# Nanobody substitutions against a Mesorhizobium baseplate protein

The target was the baseplate protein J-like domain-containing protein from Mesorhizobium.

Target sequence, possibly a single domain of the protein: MKTHFMLEVRGFNAGETDIRDRLARDPILAADPQLAYVYEAVYEAVYDNPDGLKYCAVLCIGHADRVPAGSEDNRRAEEEKAAQERADNARSWILEMVNDLAYSAGYSPQQDWPNVERAVAYQVGVGAASLATPPGTLSAGLKNRRVEIVIAGVNVDVIDTYDDQKFVLGV

Starting nanobody, numbered sequentially and not by an antibody scheme: QVQLVESGGGLVQAGGSLRLSCAASGFTIKDYVMAWYRQAPGKEREWVAAIFRTRGTTKYADSVKGRFTISRDNAKNTVYLQMNSLKPEDTAVYYCYVVVAGKYWGQGTQVTVSA

The two are predicted to dock like this:
């Protein structure tokens, strides 16, 4: 069964690009179980896969708010950098959480990123090309500075459970 | 804040039993995989047991299978480790462990099994 869901984490401060820092300052968000569905799904595909028939792919999409001042080239470069760093950090955070979860289940922590034959993860920053809301306010910036995480899978029970759903967290 | 507090450790004779508790706050245990680890003096930390959120499935290290039981009480937000037929080699500090957007450990509870 081929299914997917999406998780969006909003509310990054200006210049804040690491989801770990975003979560550290918001314990209620950090404890939301919807946040864990992505790395639980990856764990299932890699570690709870006795038949070898489960597979998943993760895409981390980083977003920036519109930078209000400076030359257009400098603004675009700043937006692209912030967005790419959010995507990079989201991907590395997912890997870290999958490894930590595997450790809960008694697996060795010296494994690298989960086996690429069962799970792959990519990242891309899109700058301010896809704003969640028109820019210009503090509230808009907190909605626009975000990471979207799309996970798709084959025979992955966690993904089948939340098929076609989008969870928006953080603002 | 995520917090884990272990209790129930103590001194017990070989063949005896103890029940450890891990009281959790700052998250709901039913939504997460909870685990017990232990560390004997001079040894590396060793995985003991886990209880999974889906269907409450449990998993155990071979050294404790049939003797230890992990369980949880969702109403009390507490995970338990029932340890039966204790052996001197079970002597260790026992730690509760969870991943909630980061890894968290309790401070541990000492179990000492005398011959």
């Amino acid at each position: 069964m081929k299914t997917h869901f999406m998780l969006e984490v909003r509310g990054f401060n200006a210049g804040e690009t690491d989801i770990r820092d975003r979560l550290a300052r918001d314990p209620i968000l950090a404890a939301d179980p919807q946040l864990a569905y992505v790395y639980e799904a990856v764990y299932e595909a890699v570690y709870d896969n006795p038949d070898g028939l489960k597979y998943c792919a993760v895409l981390c999409i980083g977003h920036a708010d519109r930078v209000p001042a400076g030359s257009e080239d400098n603004r675009r470069a700043e937006e692209e950098k912030a967005a790419q760093e959010r995507a990079d950090n989201a991907r590395s955070w997912i890997l870290e959480m999958v490894n930590d979860l595997a450790y809960s289940a008694g697996y060795s922590p010296q494994q690298d990123w989960p086996n690429v034959e069962r799970a792959v993860a990519y990242q891309v920053g899109v700058g301010a090309a896809s704003l969640a809301t028109p820019p210009g306010t503090l509230s808009a910036g907190l909605k626009n500075r975000r990471v979207e995480i799309v996970i798709a899978g084959v025979n992955v029970d966690v993904i089948d459970t939340y098929d076609d759903q989008k969870f928006v967290l953080g603002v | 804040q995520v917090q884990l507090v272990e209790s129930g450790g103590g001194l017990v004779q070989a063949g005896g039993s103890l029940r450890l508790s891990c009281a959790a706050s700052g998250f709901t245990i039913k939504d997460y995989v909870m685990a017990w680890y232990r560390q004997a003096p001079g040894k590396e930390r060793e995985w003991v047991a886990a209880i999974f959120r889906t269907r409450g499935t449990t998993k155990y290290a071979d050294s404790v299978k049939g003797r230890f039981t992990i369980s949880r009480d969702n109403a009390k937000n507490t995970v338990y480790l029932q340890m039966n037929s204790l052996k001197p080699e079970d002597t260790a500090v026992y730690y509760c462990y969870v991943v909630v957007a980061g890894k968290y450990w309790g401070q541990g509870t000492q179990v000492t099994v005398s011959a």

All structures and binding outcomes here were computed, not measured.

## Lys59Val and Gly102Trp

The first mutant combined Lys59Val in CDR2 with Gly102Trp in CDR3, and it came out far behind the starting design in the prediction. Lys59 had hydrogen-bonded to the target's Tyr107 and Ala105 backbone, which a valine side chain cannot do, while Gly102 had only grazed target Met97. The mutant could not be placed reliably, so the cause may have been the lost bonds, the added bulk or both. The starting design remained the reference, the best design so far.

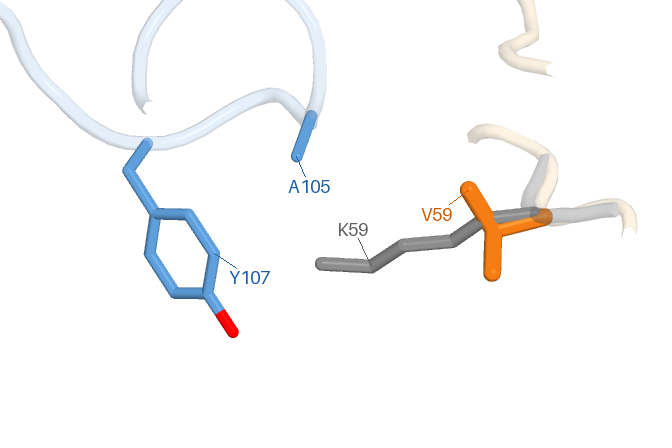
Lys59Val, laid onto the reference pose near target Ala105 and Tyr107, with the old side chain gray, the new one orange and target residues blue. In every panel, a dashed line is a polar contact in that particular model; the text counts only contacts that most of the models share.

## Ala101Gly

Ala101Gly, in CDR3, was predicted to diminish binding greatly. Alanine had rested against target Ala30 and hydrogen-bonded through its backbone to target Tyr39. Glycine kept only faint contact with the target's Leu23, Ala30, Tyr39 and Met97. Removing the methyl group probably cost packing and loosened the loop that presented the backbone bond.

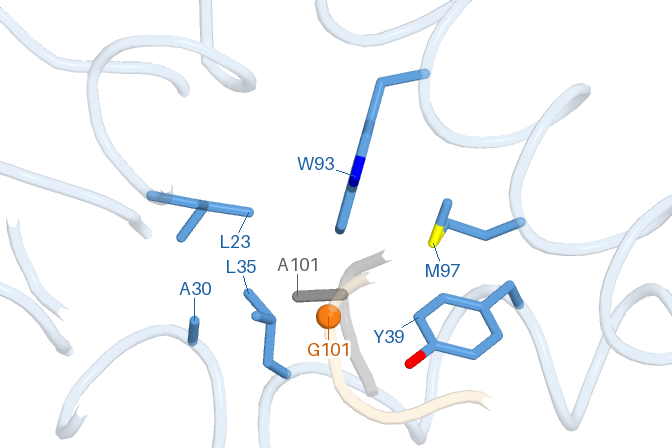
Ala101Gly among target residues including Leu23, Ala30, Tyr39 and Met97.

## Ala35Tyr

Predicted affinity decreased sharply with Ala35Tyr in CDR1. The small alanine had sat against Ser104 on a target helix, and the mutant had no dependable binding pose. A tyrosine ring was probably too large for that space.

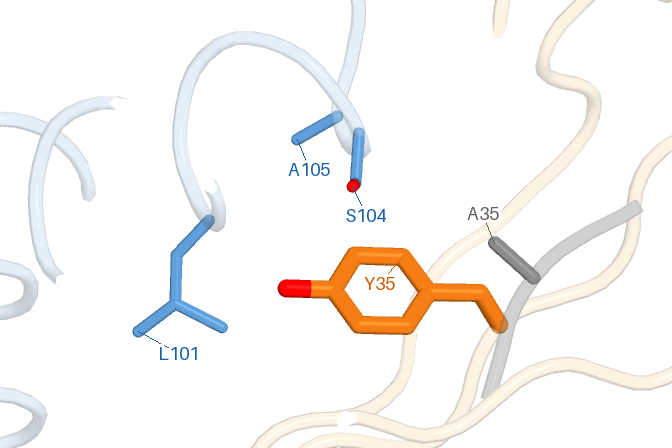
Ala35Tyr beside target Leu101, Ser104 and Ala105.

## Asp31Gly

The CDR1 substitution Asp31Gly was predicted to be very harmful. Aspartate had leaned on target Pro33. Glycine has no side chain to offer and makes a loop more flexible, either of which could have mattered, but the mutant's placement was too uncertain to tell.

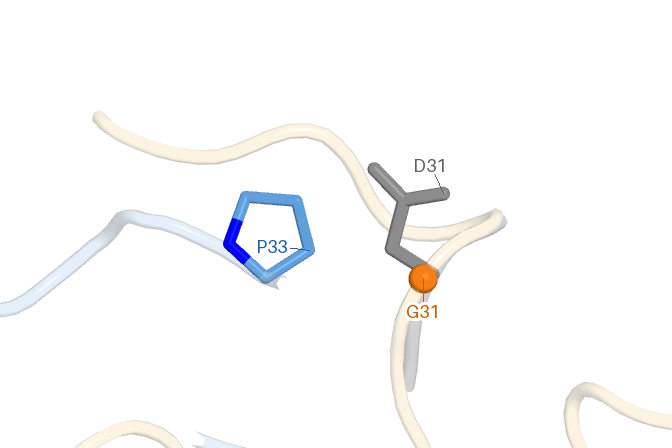
Asp31Gly next to target Pro33.

## Thr54Arg and Gly102Arg

With Thr54Arg in CDR2 and Gly102Arg in CDR3, predicted binding was stronger, and this mutant became the reference. Thr54 had made no consistent contact, whereas Arg54 brushed the target's Glu44, Asp157 and Val158. Arg102, like the glycine before it, only skimmed target Met97, but neighboring Ala101 gained a backbone hydrogen bond to target Trp93. Positive charge plausibly suited this acidic target, although the gain could not be assigned to either substitution alone.

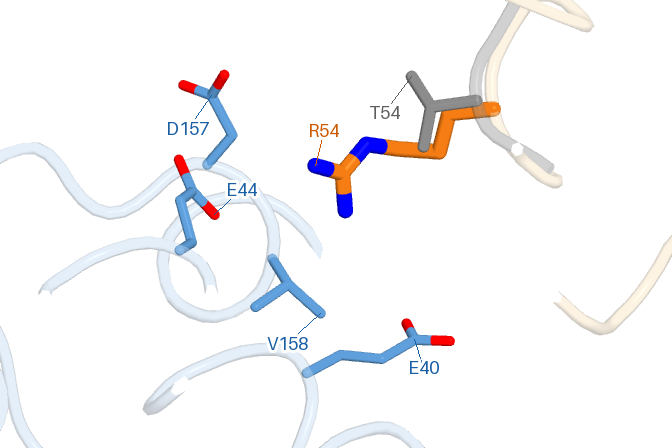
Thr54Arg with target Glu40, Glu44, Asp157 and Val158.

## Arg53Ser

Arg53Ser, in CDR2, was predicted to boost binding and was carried forward. Arg53 had lain against target Tyr37 and Glu40, forming a salt bridge with the latter. Serine hardly reached Glu40, and the binder's Arg54 took over the bridge. The adjacent arginines may have been competing for the same carboxylate, with position 54 the better place from which to engage it.

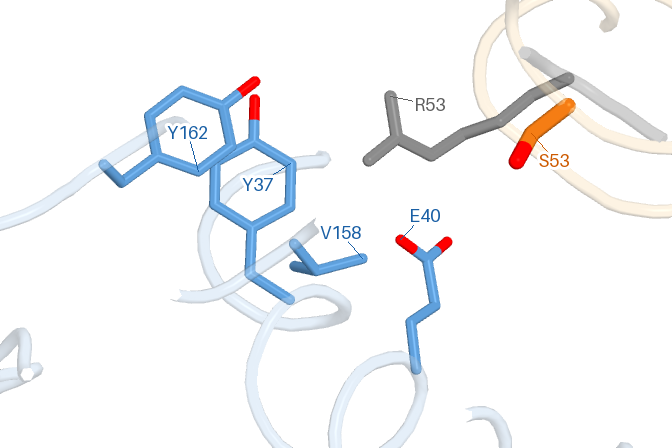
Arg53Ser with target Tyr37, Glu40, Val158 and Tyr162.

## Tyr32Trp

In the prediction, the CDR1 mutant Tyr32Trp came out far behind the new reference. Tyrosine had hydrogen-bonded to the backbone of target Ala31. Tryptophan instead spread over the target's Ala31, Asp32, Ala36 and Tyr39, and binder Ser53 gained a hydrogen bond to target Glu40. The broader contact apparently did not make up for losing a well-placed polar bond.

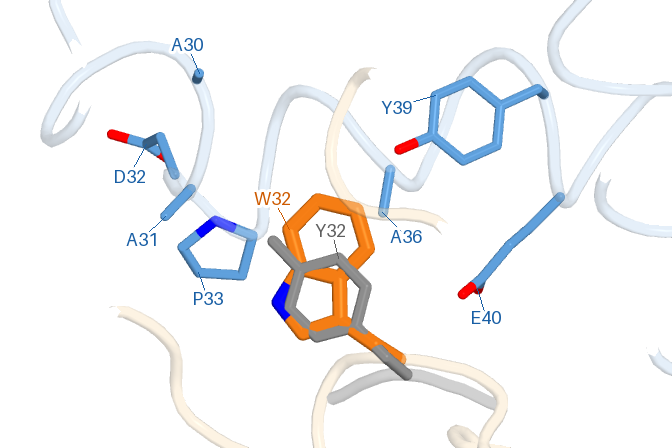
Tyr32Trp amid target residues including Ala31, Asp32, Ala36 and Tyr39.

## Ser53Gln

Predicted affinity increased with Ser53Gln in CDR2, making this mutant the reference. Where serine had scarcely met target Glu40, the longer glutamine packed against it. Being neutral, it probably added contact without contesting the salt bridge made by binder Arg54.

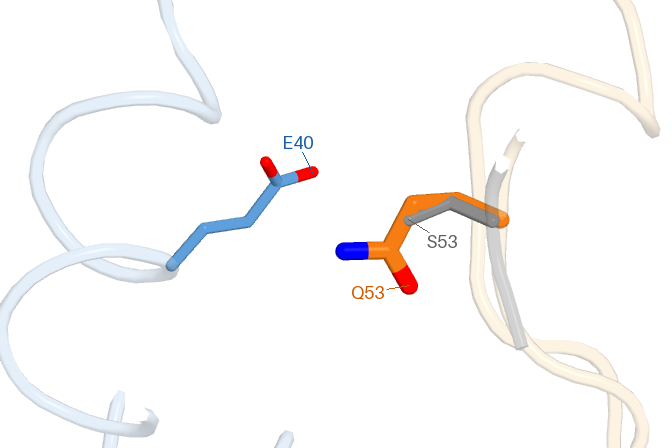
Ser53Gln beside target Glu40.

## Gln53Tyr

At the same position, Gln53Tyr made predicted binding much weaker. Tyrosine lay against target Glu40 as glutamine had, so the contacts did not explain the drop. A rigid aromatic ring may have fitted this charged patch less well than a flexible amide.

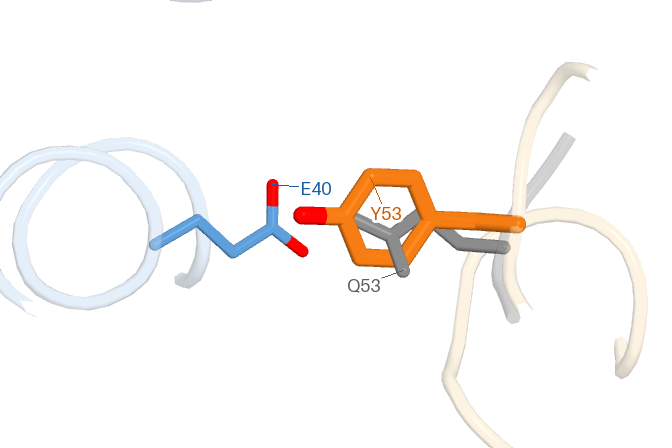
Gln53Tyr beside target Glu40.

## Gly26Phe and Phe27Trp

Together, Gly26Phe and Phe27Trp in CDR1 were predicted to be strongly harmful. Both original residues had only brushed target Ala31, and no trustworthy complex emerged for the mutant. The larger rings may have crowded the edge of the interface or reshaped the loop, but their effects could not be separated.

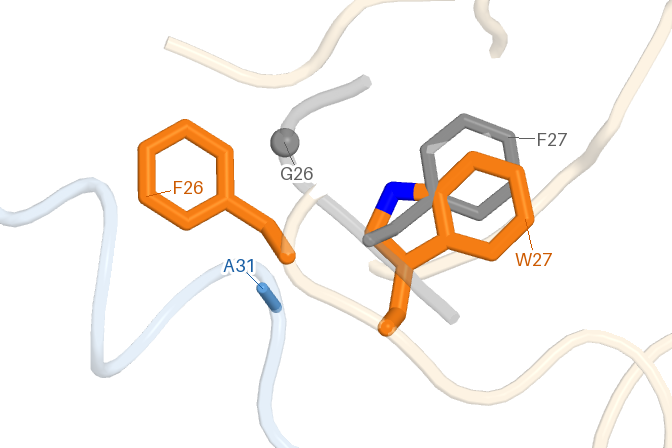
Gly26Phe and Phe27Trp near target Ala31.

## Tyr97Trp

Tyr97Trp, in CDR3, brought a large decrease in predicted affinity. Tyrosine had hydrogen-bonded to the backbone of target Asp100 while fitting against target Tyr103 and Ser104. Tryptophan is wider and lacks the hydroxyl, so it probably could not fill both roles, though the mutant gave no reliable pose to confirm this.

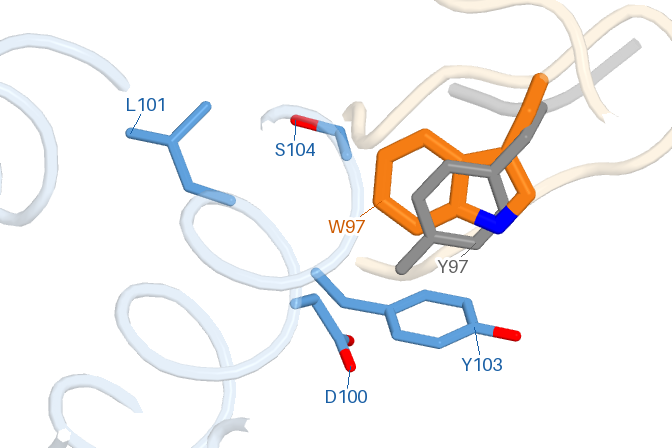
Tyr97Trp with target Asp100, Leu101, Tyr103 and Ser104.

## Arg102Ile

The CDR3 substitution Arg102Ile was predicted to diminish binding substantially. Both side chains made only glancing contact with target Met97, but the surrounding bonds shifted. Binder Tyr97 lost its hydrogen bond to the target's Asp100 backbone, and the bond to target Tyr39 passed from the backbone of binder Ala101 to that of Val100. Binder Lys103 gained a salt bridge with target Asp100. The branched isoleucine may therefore have acted indirectly, by changing how the loop sat.

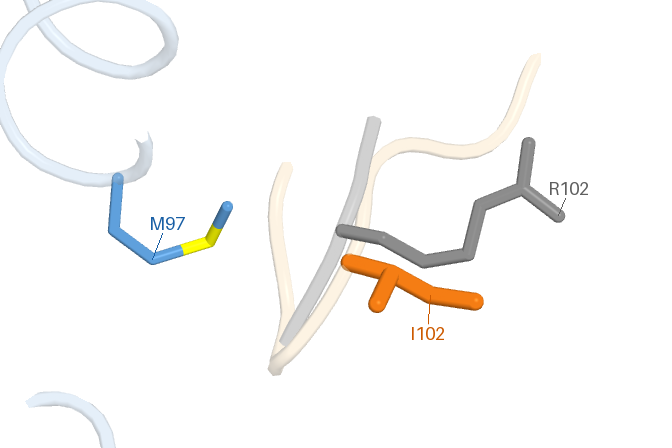
Arg102Ile near target Met97.

## Ala35Val

Predicted binding was far weaker with Ala35Val in CDR1. Alanine's contact with target Ser104 gave way to a complex that could not be modelled with confidence. Since valine fared badly as tyrosine had, this position seemed to lack room for even modest growth.

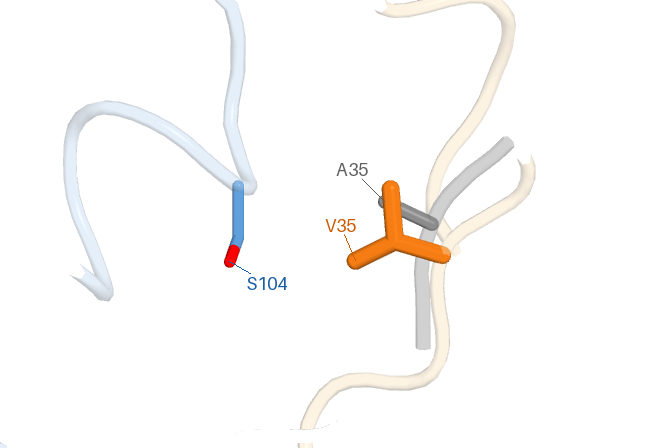
Ala35Val next to target Ser104.

## Arg54Phe

Arg54Phe, in CDR2, came out well behind the reference in the prediction, by a large margin. Arginine had supplied the salt bridge to target Glu40, which an uncharged ring cannot form. The mutant's position on the target was uncertain, and losing that charge pair was a likely reason.

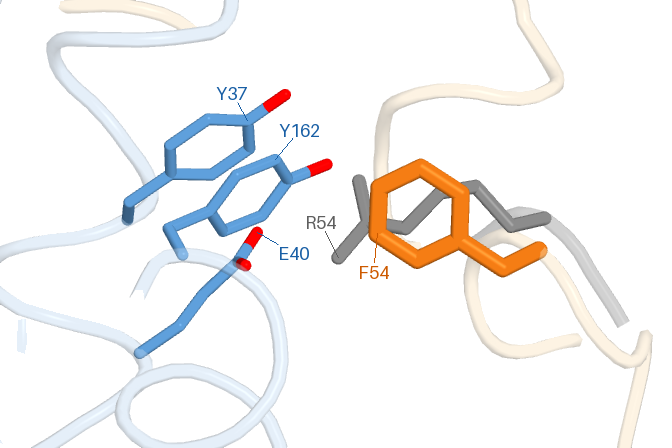
Arg54Phe with target Tyr37, Glu40 and Tyr162.

## Phe27Leu

Predicted affinity decreased steeply with Phe27Leu in CDR1. Phenylalanine had just reached target Ala31, and leucine made no lasting contact. Elsewhere, binder Tyr32 gained packing against target Pro33, and binder Ala101 against target Leu23. The backbone bond to target Tyr39 again moved from binder Ala101 to Val100. Phe27 may have mattered mainly as a support for the binding loops.

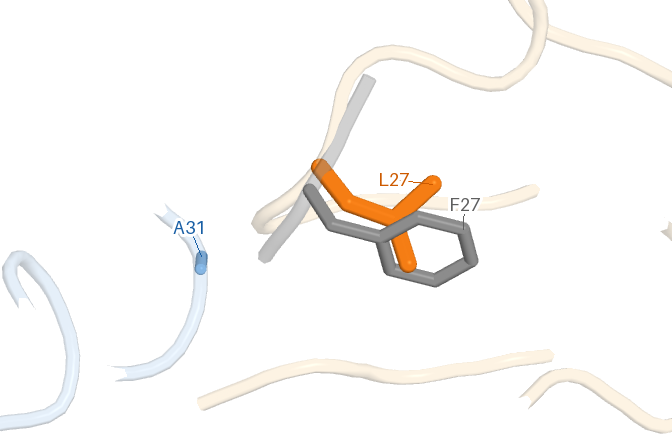
Phe27Leu near target Ala31.

## Gln53Lys

Gln53Lys, in CDR2, was predicted to be harmful, though less so than tyrosine at this position. Lysine kept glutamine's packing against target Glu40 and added a salt bridge to it, but binder Arg54 lost its own. This mirrored Arg53Ser and supported the idea that a positive charge at 53 displaced a better partner.

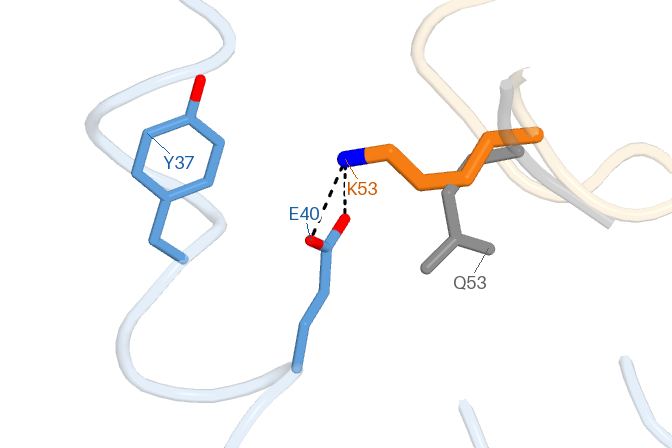
Gln53Lys with target Tyr37 and Glu40.

## Arg54Leu

With Arg54Leu in CDR2, predicted binding was much weaker, and the reference stood. Leucine could not replace arginine's salt bridge with target Glu40, and no convincing pose was found. Aromatic and aliphatic replacements had both fared poorly, suggesting that charge was what this position contributed.

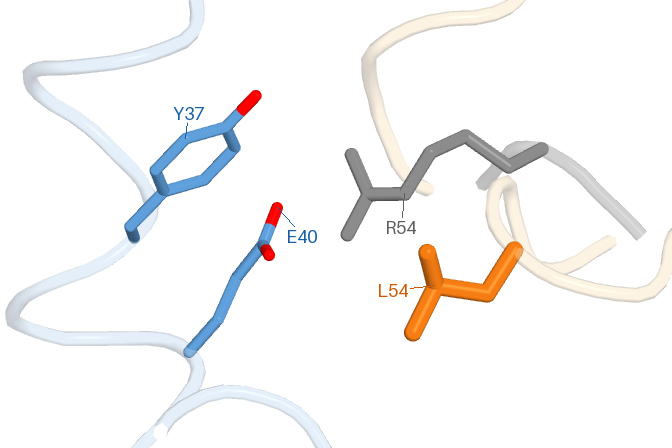
Arg54Leu, laid onto the reference pose near target Tyr37 and Glu40.

## Arg53Gln, Thr54Arg and Gly102Arg combined

The best design overall carried Arg53Gln, reached by way of serine, along with Thr54Arg and Gly102Arg. It came out far ahead of the starting nanobody in the prediction, and its interface was modelled with confidence.

Final sequence: QVQLVESGGGLVQAGGSLRLSCAASGFTIKDYVMAWYRQAPGKEREWVAAIFQRRGTTKYADSVKGRFTISRDNAKNTVYLQMNSLKPEDTAVYYCYVVVARKYWGQGTQVTVSA

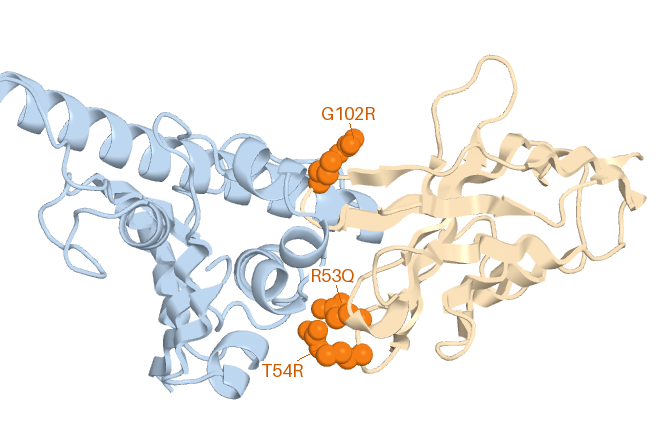
The whole final complex, with the target pale blue, the binder pale orange and the side chains from Arg53Gln, Thr54Arg and Gly102Arg as orange spheres.

At target Glu40, the predictions favored arginine at binder position 54 with a neutral, flexible glutamine beside it at 53. They disfavored a competing positive charge or a tyrosine at 53, and hydrophobic side chains at 54.

Along the target's stretch from Asp100 to Gly106, the favored binder had a small alanine at 35 and a tyrosine at 97. Its Tyr97, Lys59 and framework residues Tyr37 and Trp47 hydrogen-bonded to the target backbone, while its Val33, Phe52, Val99, Lys103 and Trp105 supplied packing. Of these positions, only 35 and 97 were varied alone, so the case for keeping the others rested mainly on their modelled contacts.

Around the target's Ala30 to Pro33 and Tyr39, the predictions favored keeping binder Asp31, the hydrogen-bonding Tyr32 and Ala101, whose backbone engaged target Tyr39 and Trp93. Binder Phe27 and Arg102 also appeared worth preserving despite their light contact. The changes to avoid were glycine at 31 or 101, extra bulk at 35, and tryptophan in place of tyrosine at 32 or 97. On this target, a new contact that came at the cost of an established hydrogen bond tended to go with weaker predicted binding.